# Redesigning a Minibinder for Isopropylmalate/Homocitrate/Citramalate Synthase

The target is an isopropylmalate/homocitrate/citramalate synthase from Ferrovibrio.

Target sequence: MSDRDSAGLVKRYFDALNARDVDGCLSLLADDVVHDLSGMHGDGRSEAGKAAFRAWLDQTARCYEEKAVDLFVIASEDGTRAEAEFTLLGVYLETEDGLPDAEGQNYSLPAGAIFEIRDGKVTRVSDMLDAHPDSGSHLFSN

Starting binder sequence: SKSNNEIAYEILKEEYEWALKNSDNKEILEEIRELLEDAKEAIEDGDGDKAYRLKIFIMIDLEKLR

This is the structural model for those sequences.
Amino acid sequence: MSDRDSAGLVKRYFDALNARDVDGCLSLLADDVVHDLSGMHGDGRSEAGKAAFRAWLDQTARCYEEKAVDLFVIASEDGTRAEAEFTLLGVYLETEDGLPDAEGQNYSLPAGAIFEIRDGKVTRVSDMLDAHPDSGSHLFSN
Amino acid sequence: SKSNNEIAYEILKEEYEWALKNSDNKEILEEIRELLEDAKEAIEDGDGDKAYRLKIFIMIDLEKLR
Repeated sequence: MSDRDSAGLVKRYFDALNARDVDGCLSLLADDVVHDLSGMHGDGRSEAGKAAFRAWLDQTARCYEEKAVDLFVIASEDGTRAEAEFTLLGVYLETEDGLPDAEGQNYSLPAGAIFEIRDGKVTRVSDMLDAHPDSGSHLFSN
Repeated sequence: SKSNNEIAYEILKEEYEWALKNSDNKEILEEIRELLEDAKEAIEDGDGDKAYRLKIFIMIDLEKLR
């Protein structure tokens, strides 16, 4: 799969998410897809399979209204990996267990995701927030 | 060997430490402190989704101090 085909696959993934098209999103995933929320070395739980991914999508849509905007995608030359950078726009609508009470909090945050791709399907999605300020800067340096 | 959740946690903790020196909003600073402890616990428990989401709320609160 070429880098252009894989970048297109990732763009369709975000189009489906932004449209709240759960079936459309799942159709782009391998049956054994991993949703990596843990990062490396056990800092969280990695969820495997489309059923787990659907459950996460359904829970997220209940508690949040989110869109990825200003999307920029780069795929590796062999098309087996891709990285997306975007602005995550969100509203927190319903309290999730273990999180602050929902008061309709708005956010606009730099975010990204890393994709593994095989046989025209996404096999892994790793979500991240870009918490890193500009070099030498802090939020109060303005 | 650090995970991306751990790296982001350390960055946000550093931003909180700067906020302590530059803000007098005790209520928001205390809320950030509690969220950071919750995020650290979520990382240690292997709850990556909770850690990811707690960082959103830390970033929201840090923005309120700007």

All structures and binding effects here are computed estimates, not measurements, and only experiments could confirm them.

## Valine in place of Asn4, histidine in place of Tyr52

Binder residue Asn4, in helix 1, packs on the target's Met128. Tyr52, in helix 3, packs on target residues Asp127, Met128 and Leu129. What happens when the first becomes nonpolar and the second becomes a smaller, more polar ring?

Prediction: predicted binding is strongly reduced. The binder shifts, Val4 only grazes Ser38 and Gly39, and His52 keeps no steady contact with the target. A likely reason is that histidine covers the nonpolar Met128 and Leu129 less well than tyrosine. The starting design remains the best so far.

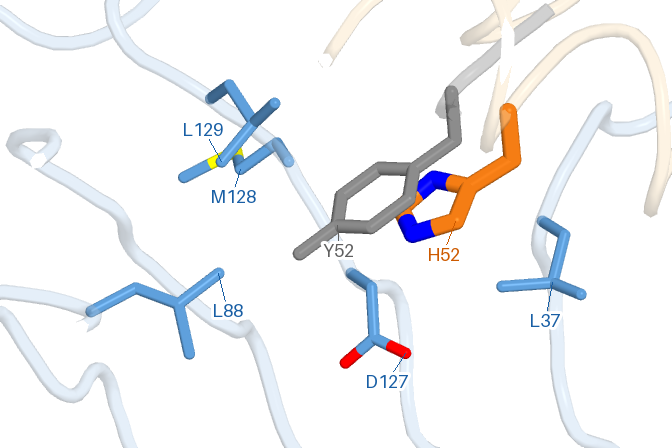
Histidine in place of Tyr52, with the old side chain in gray, the new one in orange and target residues, including Asp127, Met128 and Leu129, in blue. Only one of the repeated predictions is pictured each time, with dashes for its possible hydrogen bonds; only those that persist from model to model count as bonds in the text.

## Arginine in place of Asn5, valine in place of Ile56

In helix 1, the side chain of Asn5 hydrogen-bonds to the backbone of the target's Leu37. In helix 3, Ile56 packs on Tyr107, Leu109 and Leu129. Can a long, charged residue replace the first, and a slightly shorter one the second?

Prediction: this variant has strongly reduced predicted binding. Arg5 loses the bond to Leu37 and packs on Gly42 instead, while Val56 keeps Tyr107 and Leu129 but not Leu109. The binder also shifts, and Tyr52 no longer packs on Met128. Valine's smaller size may explain the lost Leu109 contact, but the two substitutions can't be separated. Neither is kept.

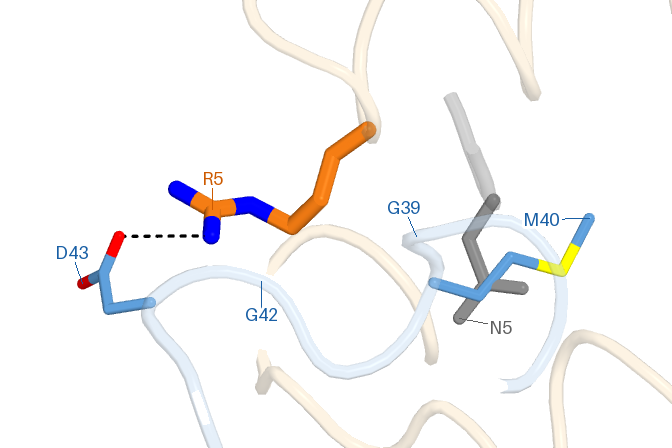
Arginine in place of Asn5, with the old binder laid onto the new pose, near target residues Gly39, Met40, Gly42 and Asp43.

## Tyrosine in place of Asn4, glutamine in place of Glu15

Asn4 again starts out packed on Met128. Glu15, also in helix 1, hydrogen-bonds to and packs on the target's His138, and its side chain also bonds to the backbone of Leu139. Does an aromatic ring at position 4 help when position 15 loses its charge?

Prediction: a strong reduction in predicted binding. The model doesn't settle on a reliable arrangement of the two proteins, so there are no new contacts to compare. Glutamine is close to glutamate in size but neutral, so the lost charge may matter. This pair alone can't show which change is responsible, and the starting design stays in place.

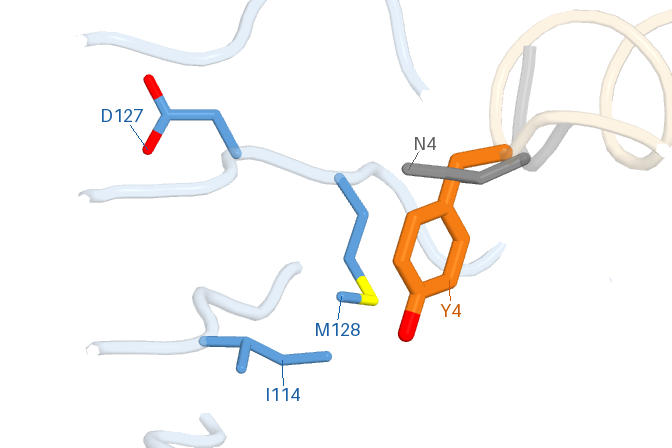
Tyrosine in place of Asn4, with the variant laid onto the earlier design's pose, near target residues Ile114, Asp127 and Met128.

## Serine in place of Phe57, alanine in place of Leu65

Phe57, in helix 3, packs on the target's Tyr92, Leu99 and Pro100. Leu65, in the loop near the binder's end, packs on Phe140. How much do these two large nonpolar side chains matter?

Prediction: predicted binding is strongly reduced, and the modelled complex is too uncertain to read contacts from. Both replacements are much smaller, and serine is also polar, so the likely cause is lost nonpolar surface. The best design so far is unchanged.

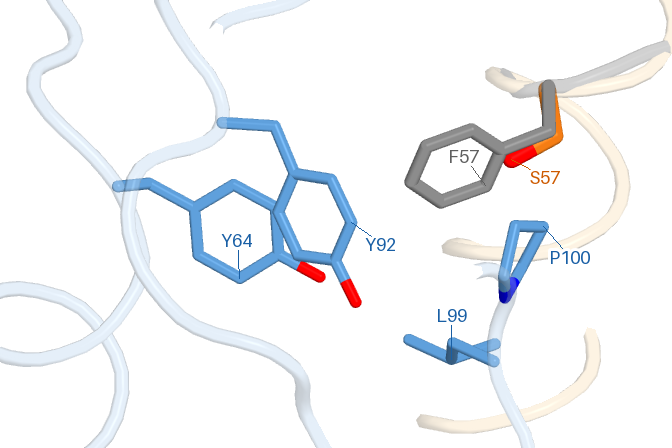
Serine in place of Phe57, with the variant laid onto the earlier design's pose, near target residues Tyr64, Tyr92, Leu99 and Pro100.

## Isoleucine in place of Phe57, arginine in place of Met59

Here position 57 stays nonpolar but loses its ring. Met59, in the same helix, packs on the target's Leu109 and Leu129. Is a nonpolar residue at 57 enough, and can 59 carry a positive charge?

Prediction: predicted binding is again strongly reduced. Ile57 still packs on Tyr92 and Pro100 but loses Leu99, and Arg59 only brushes Leu109. As the binder shifts, Arg53 gives up its salt bridge with the target's Glu66 and moves to Trp56 and Thr60. A charged side chain is probably a poor match for the two leucines near position 59. Neither substitution is carried forward.

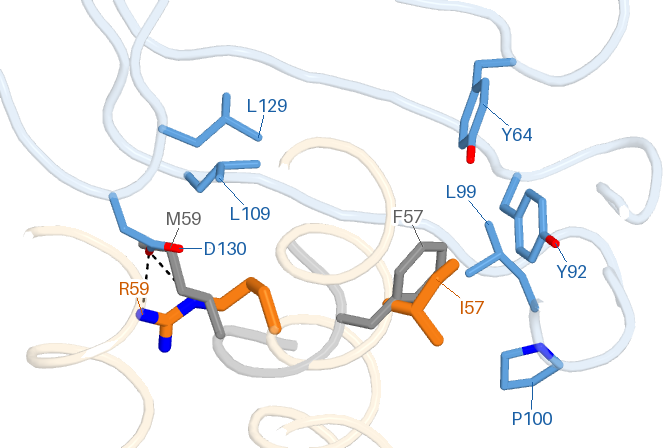
Isoleucine in place of Phe57 and arginine in place of Met59, near target residues Tyr92, Leu99, Pro100, Leu109 and Leu129.

## Glutamine in place of Glu15, isoleucine in place of Lys50

Glu15 contacts His138 and Leu139, as before. Lys50, in helix 3, packs on the target's Gly98. What if both positions lose their charge?

Prediction: this variant also shows strongly reduced predicted binding. Gln15 now hydrogen-bonds to the backbone of Ala131, and Ile50 packs on Leu99 instead of Gly98. Both new residues still touch the target, so the contacts alone don't account for so large a drop. The loss of glutamate's charge may contribute. The starting design still leads.

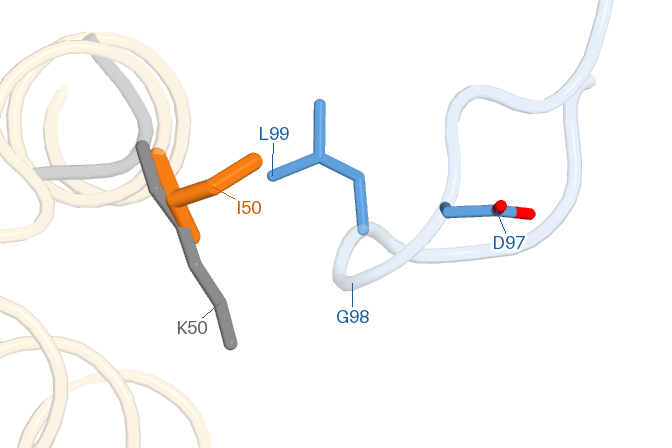
Isoleucine in place of Lys50, near target residues Asp97, Gly98 and Leu99.

## Methionine in place of Ala8, alanine in place of Ser23

Neither Ala8, in helix 1, nor Ser23, in a loop, has a steady contact with the target. Can a longer side chain at position 8 add something useful?

Prediction: predicted binding is reduced, though less severely than in the variants above. Met8 does pack on the target's Ala131, and Ala23 still touches nothing. But the binder shifts, and Asp49 loses its packing on Leu37 and its hydrogen bond to Trp56. The extra bulk may gain one contact at the expense of others. Both substitutions are dropped.

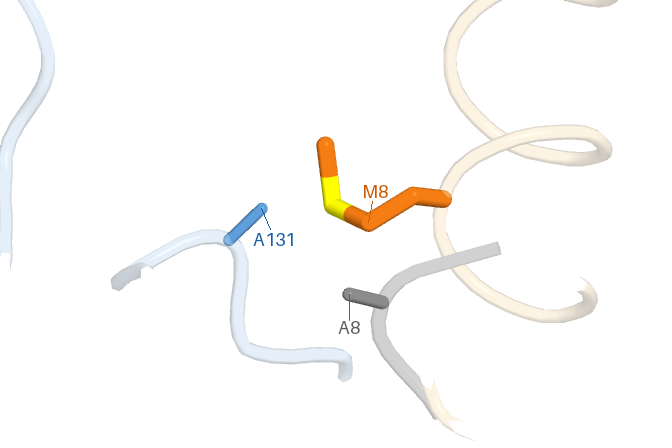
Methionine in place of Ala8, near the target's Ala131.

## Tyrosine in place of Asn4, phenylalanine in place of Leu62

Tyrosine returns at position 4, this time with Glu15 intact. Leu62, in helix 3, packs on the target's Leu139. How does the same tyrosine fare with a different partner?

Prediction: predicted binding is improved. Tyr4 packs on Ser38 and Met128, and its side chain hydrogen-bonds to the backbone of Leu129. Phe62 has no steady contact with the target. The binder shifts, so that Ile11 packs on Phe140 and Arg53 gains a hydrogen bond to Thr60. Tyrosine offers both a ring and a polar hydroxyl, which plausibly suits this mixed spot, but Phe62's share is unknown. Both substitutions are kept, giving a new best design.

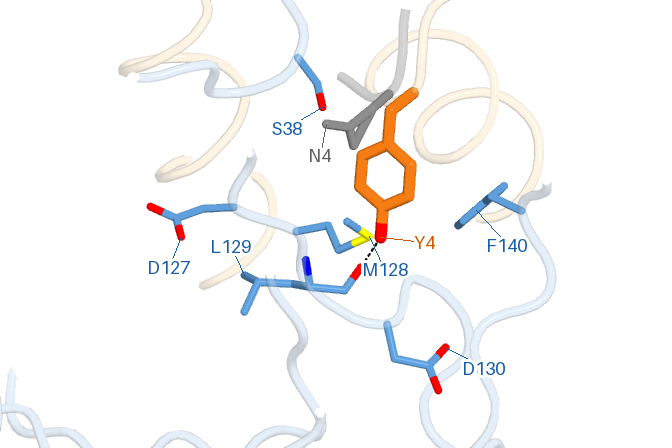
Tyrosine in place of Asn4, near target residues Ser38, Met128, Leu129 and Phe140.

## Phenylalanine in place of Tyr4, serine in place of Arg53

Phenylalanine keeps the ring of Tyr4 but drops its hydroxyl. Arg53, in helix 3, packs on the target's Tyr64 and Leu99, hydrogen-bonds to Thr60 and forms a salt bridge with Glu66. Can the binder spare these polar features?

Prediction: predicted binding is strongly reduced, with no dependable model of the complex. Serine is short and uncharged, so it can't replace the salt bridge to Glu66, which is a likely part of the loss. The effect of Phe4 can't be separated here. The best design so far keeps Tyr4 and Arg53.

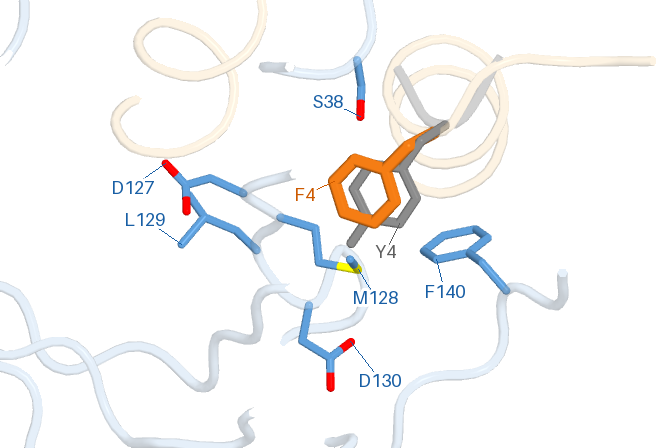
Phenylalanine in place of Tyr4, with the variant laid onto the earlier design's pose, near target residues Ser38, Met128 and Leu129.

## Tyrosine in place of Ile56, isoleucine in place of Phe57

These neighbors in helix 3 both face nonpolar parts of the target: Ile56 packs on Tyr107, Leu109 and Leu129, and Phe57 on Tyr92, Leu99 and Pro100. Does it matter which of the two carries the ring?

Prediction: it appears to, as predicted binding is strongly reduced and the modelled complex is unreliable. Tyrosine is larger and more polar than isoleucine, so it may not fit where Ile56 sits. The best design so far stands.

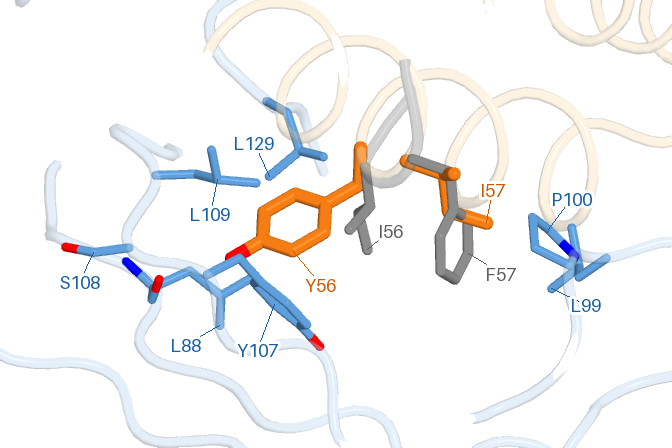
Tyrosine in place of Ile56 and isoleucine in place of Phe57, with the variant laid onto the earlier design's pose, near target residues Leu99, Pro100, Tyr107, Leu109 and Leu129.

## Threonine in place of Asp47, asparagine in place of Arg66

Both positions lie in loops. Asp47 has no steady contact with the target in the current best design, and Arg66 only skims Pro133 and Asp134. Do charges here make a difference?

Prediction: predicted binding is essentially unchanged. Asn66 packs on Phe140, and its side chain hydrogen-bonds to the backbone of Ser141, while Thr47 makes only slight contact. Elsewhere, Ile11 loses Phe140 and Asp49 loses its hydrogen bond to Trp56, so gains and losses may roughly cancel. The substitutions are not carried forward.

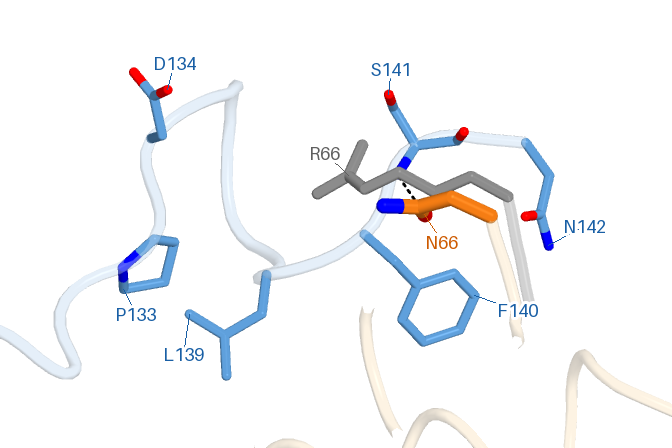
Asparagine in place of Arg66, near target residues Pro133, Asp134, Phe140 and Ser141.

## Glutamate in place of Asp49, glutamate in place of Arg53

Asp49, in helix 3, packs on the target's Leu37 and hydrogen-bonds to Trp56, though it sits near the like-charged Glu96. Arg53 has its salt bridge with Glu66. What follows from lengthening one acid and reversing the charge at the other position?

Prediction: predicted binding is strongly reduced, and no trustworthy complex emerges. Glu53 would place a negative charge near the target's negative Glu66, where repulsion is the likely problem. The part played by Glu49 is unclear from this pair. Neither is kept.

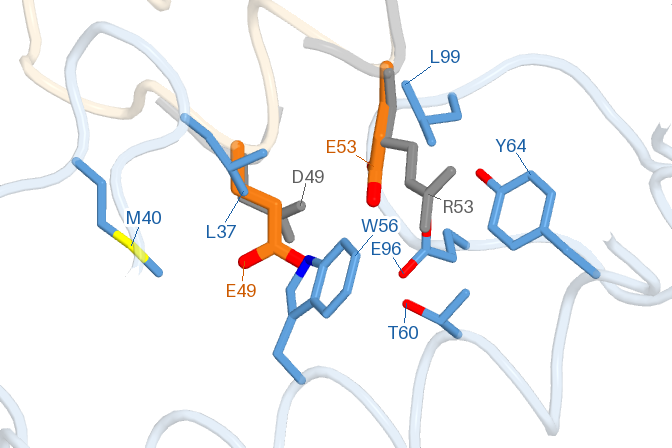
Glutamate in place of Asp49 and of Arg53, with the variant laid onto the earlier design's pose, near target residues Leu37, Trp56, Tyr64 and Glu96.

## Phenylalanine in place of Tyr4, glutamine in place of Glu15

Tyr4 packs on Ser38 and Met128 and bonds to the backbone of Leu129. In the current best design, Glu15 has no steady contact with the target. Is its charge now dispensable, and is the tyrosine's hydroxyl?

Prediction: predicted binding is strongly reduced. Phe4 only grazes Gly39 and Leu129, and Gln15 makes faint contact with residues from Gly136 to Phe140. The binder shifts, and Ile11 loses Ala131, His132 and Phe140, although Trp18 and Phe62 now pack on Phe140. Losing the hydroxyl may weaken the hold at position 4, but the contacts don't explain any effect of Gln15. The best design so far remains.

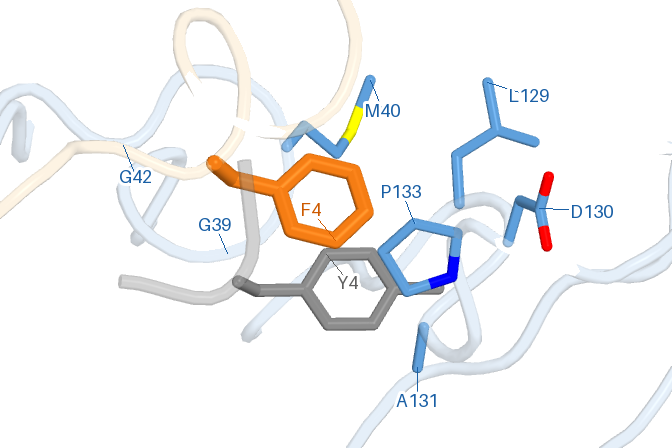
Phenylalanine in place of Tyr4, near target residues Gly39, Leu129 and Ala131.

## Asparagine in place of Met59, serine in place of Ile60

Met59 now packs on the target's Leu109, Asp130 and Ala131, and neighboring Ile60 packs on Tyr107. Will small polar residues do in this part of helix 3?

Prediction: predicted binding is strongly reduced, and the model gives no clear placement of the binder. Both replacements trade nonpolar surface for polar groups, a likely mismatch with Leu109 and Tyr107. The design to beat stays the same.

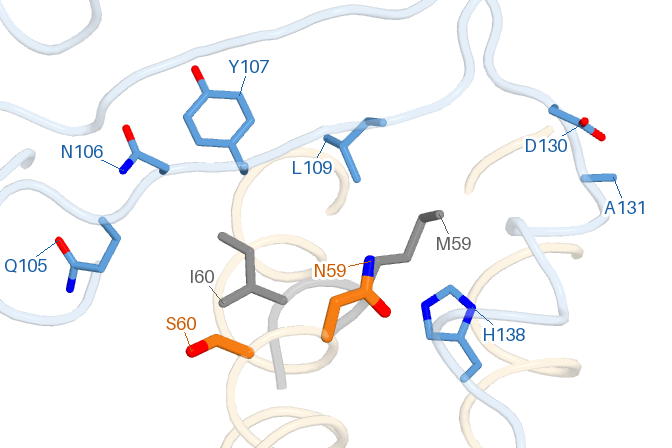
Asparagine in place of Met59 and serine in place of Ile60, near target residues Tyr107, Leu109, Asp130 and Ala131.

## Glutamate in place of Asp49, leucine in place of Lys55

Glutamate returns at position 49, now with Arg53 intact. Lys55, in helix 3, packs on the target's Leu129. Does the longer acid do better in this setting?

Prediction: predicted binding is improved. Glu49 packs on Leu37 and Trp56, still close to Glu96, while Leu55 barely reaches Leu129. Tyr4 now packs on Ile114 but loses its bond to the Leu129 backbone, and Arg53 loses its bond to Thr60. Glutamate's extra length may help it pack on Trp56, but the contacts don't settle which substitution brings the gain. Both are kept in the new best design.

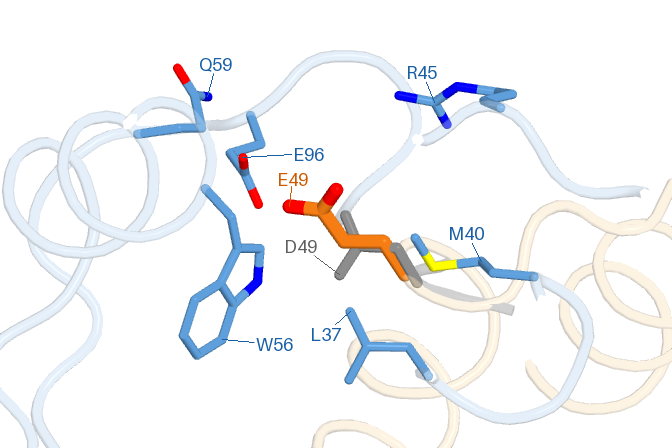
Glutamate in place of Asp49, near target residues Leu37, Trp56 and Glu96.

## Methionine in place of Ile11, leucine in place of Glu63

Ile11, in helix 1, packs on the target's Ala131 and His132. Glu63, in helix 3, has no steady contact. Is there room for more nonpolar surface at these positions?

Prediction: predicted binding is reduced. Met11 packs on the same two residues, and Leu63 lightly touches Ser108, Leu109 and Leu139. Ala19 and Met59 even gain contacts, so the contacts don't explain the decline. Neither substitution is adopted.

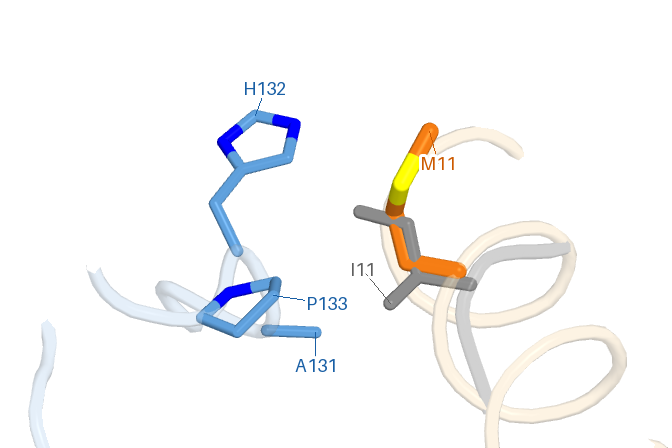
Methionine in place of Ile11, near target residues Ala131 and His132.

## The final design

The best design overall carries four substitutions: Tyr4, Glu49, Leu55 and Phe62. Its predicted binding is greatly improved over the starting design.

Final binder sequence: SKSYNEIAYEILKEEYEWALKNSDNKEILEEIRELLEDAKEAIEDGDGEKAYRLLIFIMIDFEKLR

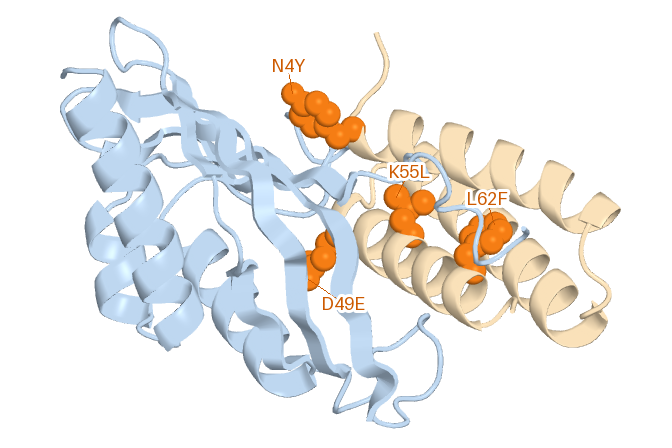
The whole final complex, with the target in pale blue, the binder in pale orange and the side chains that differ from the start as orange spheres.

## What this target wants from a binder

The predictions favor a nonpolar face on helix 3. Ile56, Phe57, Met59 and Ile60 meet target residues such as Tyr92, Leu99, Pro100, Tyr107, Leu109 and Leu129. Every replacement tried at these positions comes with strongly reduced predicted binding, whether it is polar, charged or just a different nonpolar shape. Each was tested alongside another change, so the size of any single effect is uncertain.

Beside that face, position 53 calls for a positive side chain to pair with the target's Glu66. Serine and glutamate both fare badly there. At position 52, tyrosine looks preferable to histidine against Met128 and Leu129.

On helix 1, position 4 seems to suit tyrosine, which appears in both improved designs. Valine and phenylalanine do poorly there, and tyrosine itself fails when paired with Gln15. Asn5, which bonds to the target's backbone, is best left alone, and so is Glu15, since all three variants with glutamine there lose heavily. At position 49, glutamate is favored only when Arg53 is kept.

Extra bulk is no sure gain: methionine at position 8 or 11 touches the target, yet both variants carrying it have reduced predicted binding. The loop positions 47 and 66 appear more tolerant of change. The main things to avoid are polar or charged groups against the nonpolar patch, and negative charge near Glu66.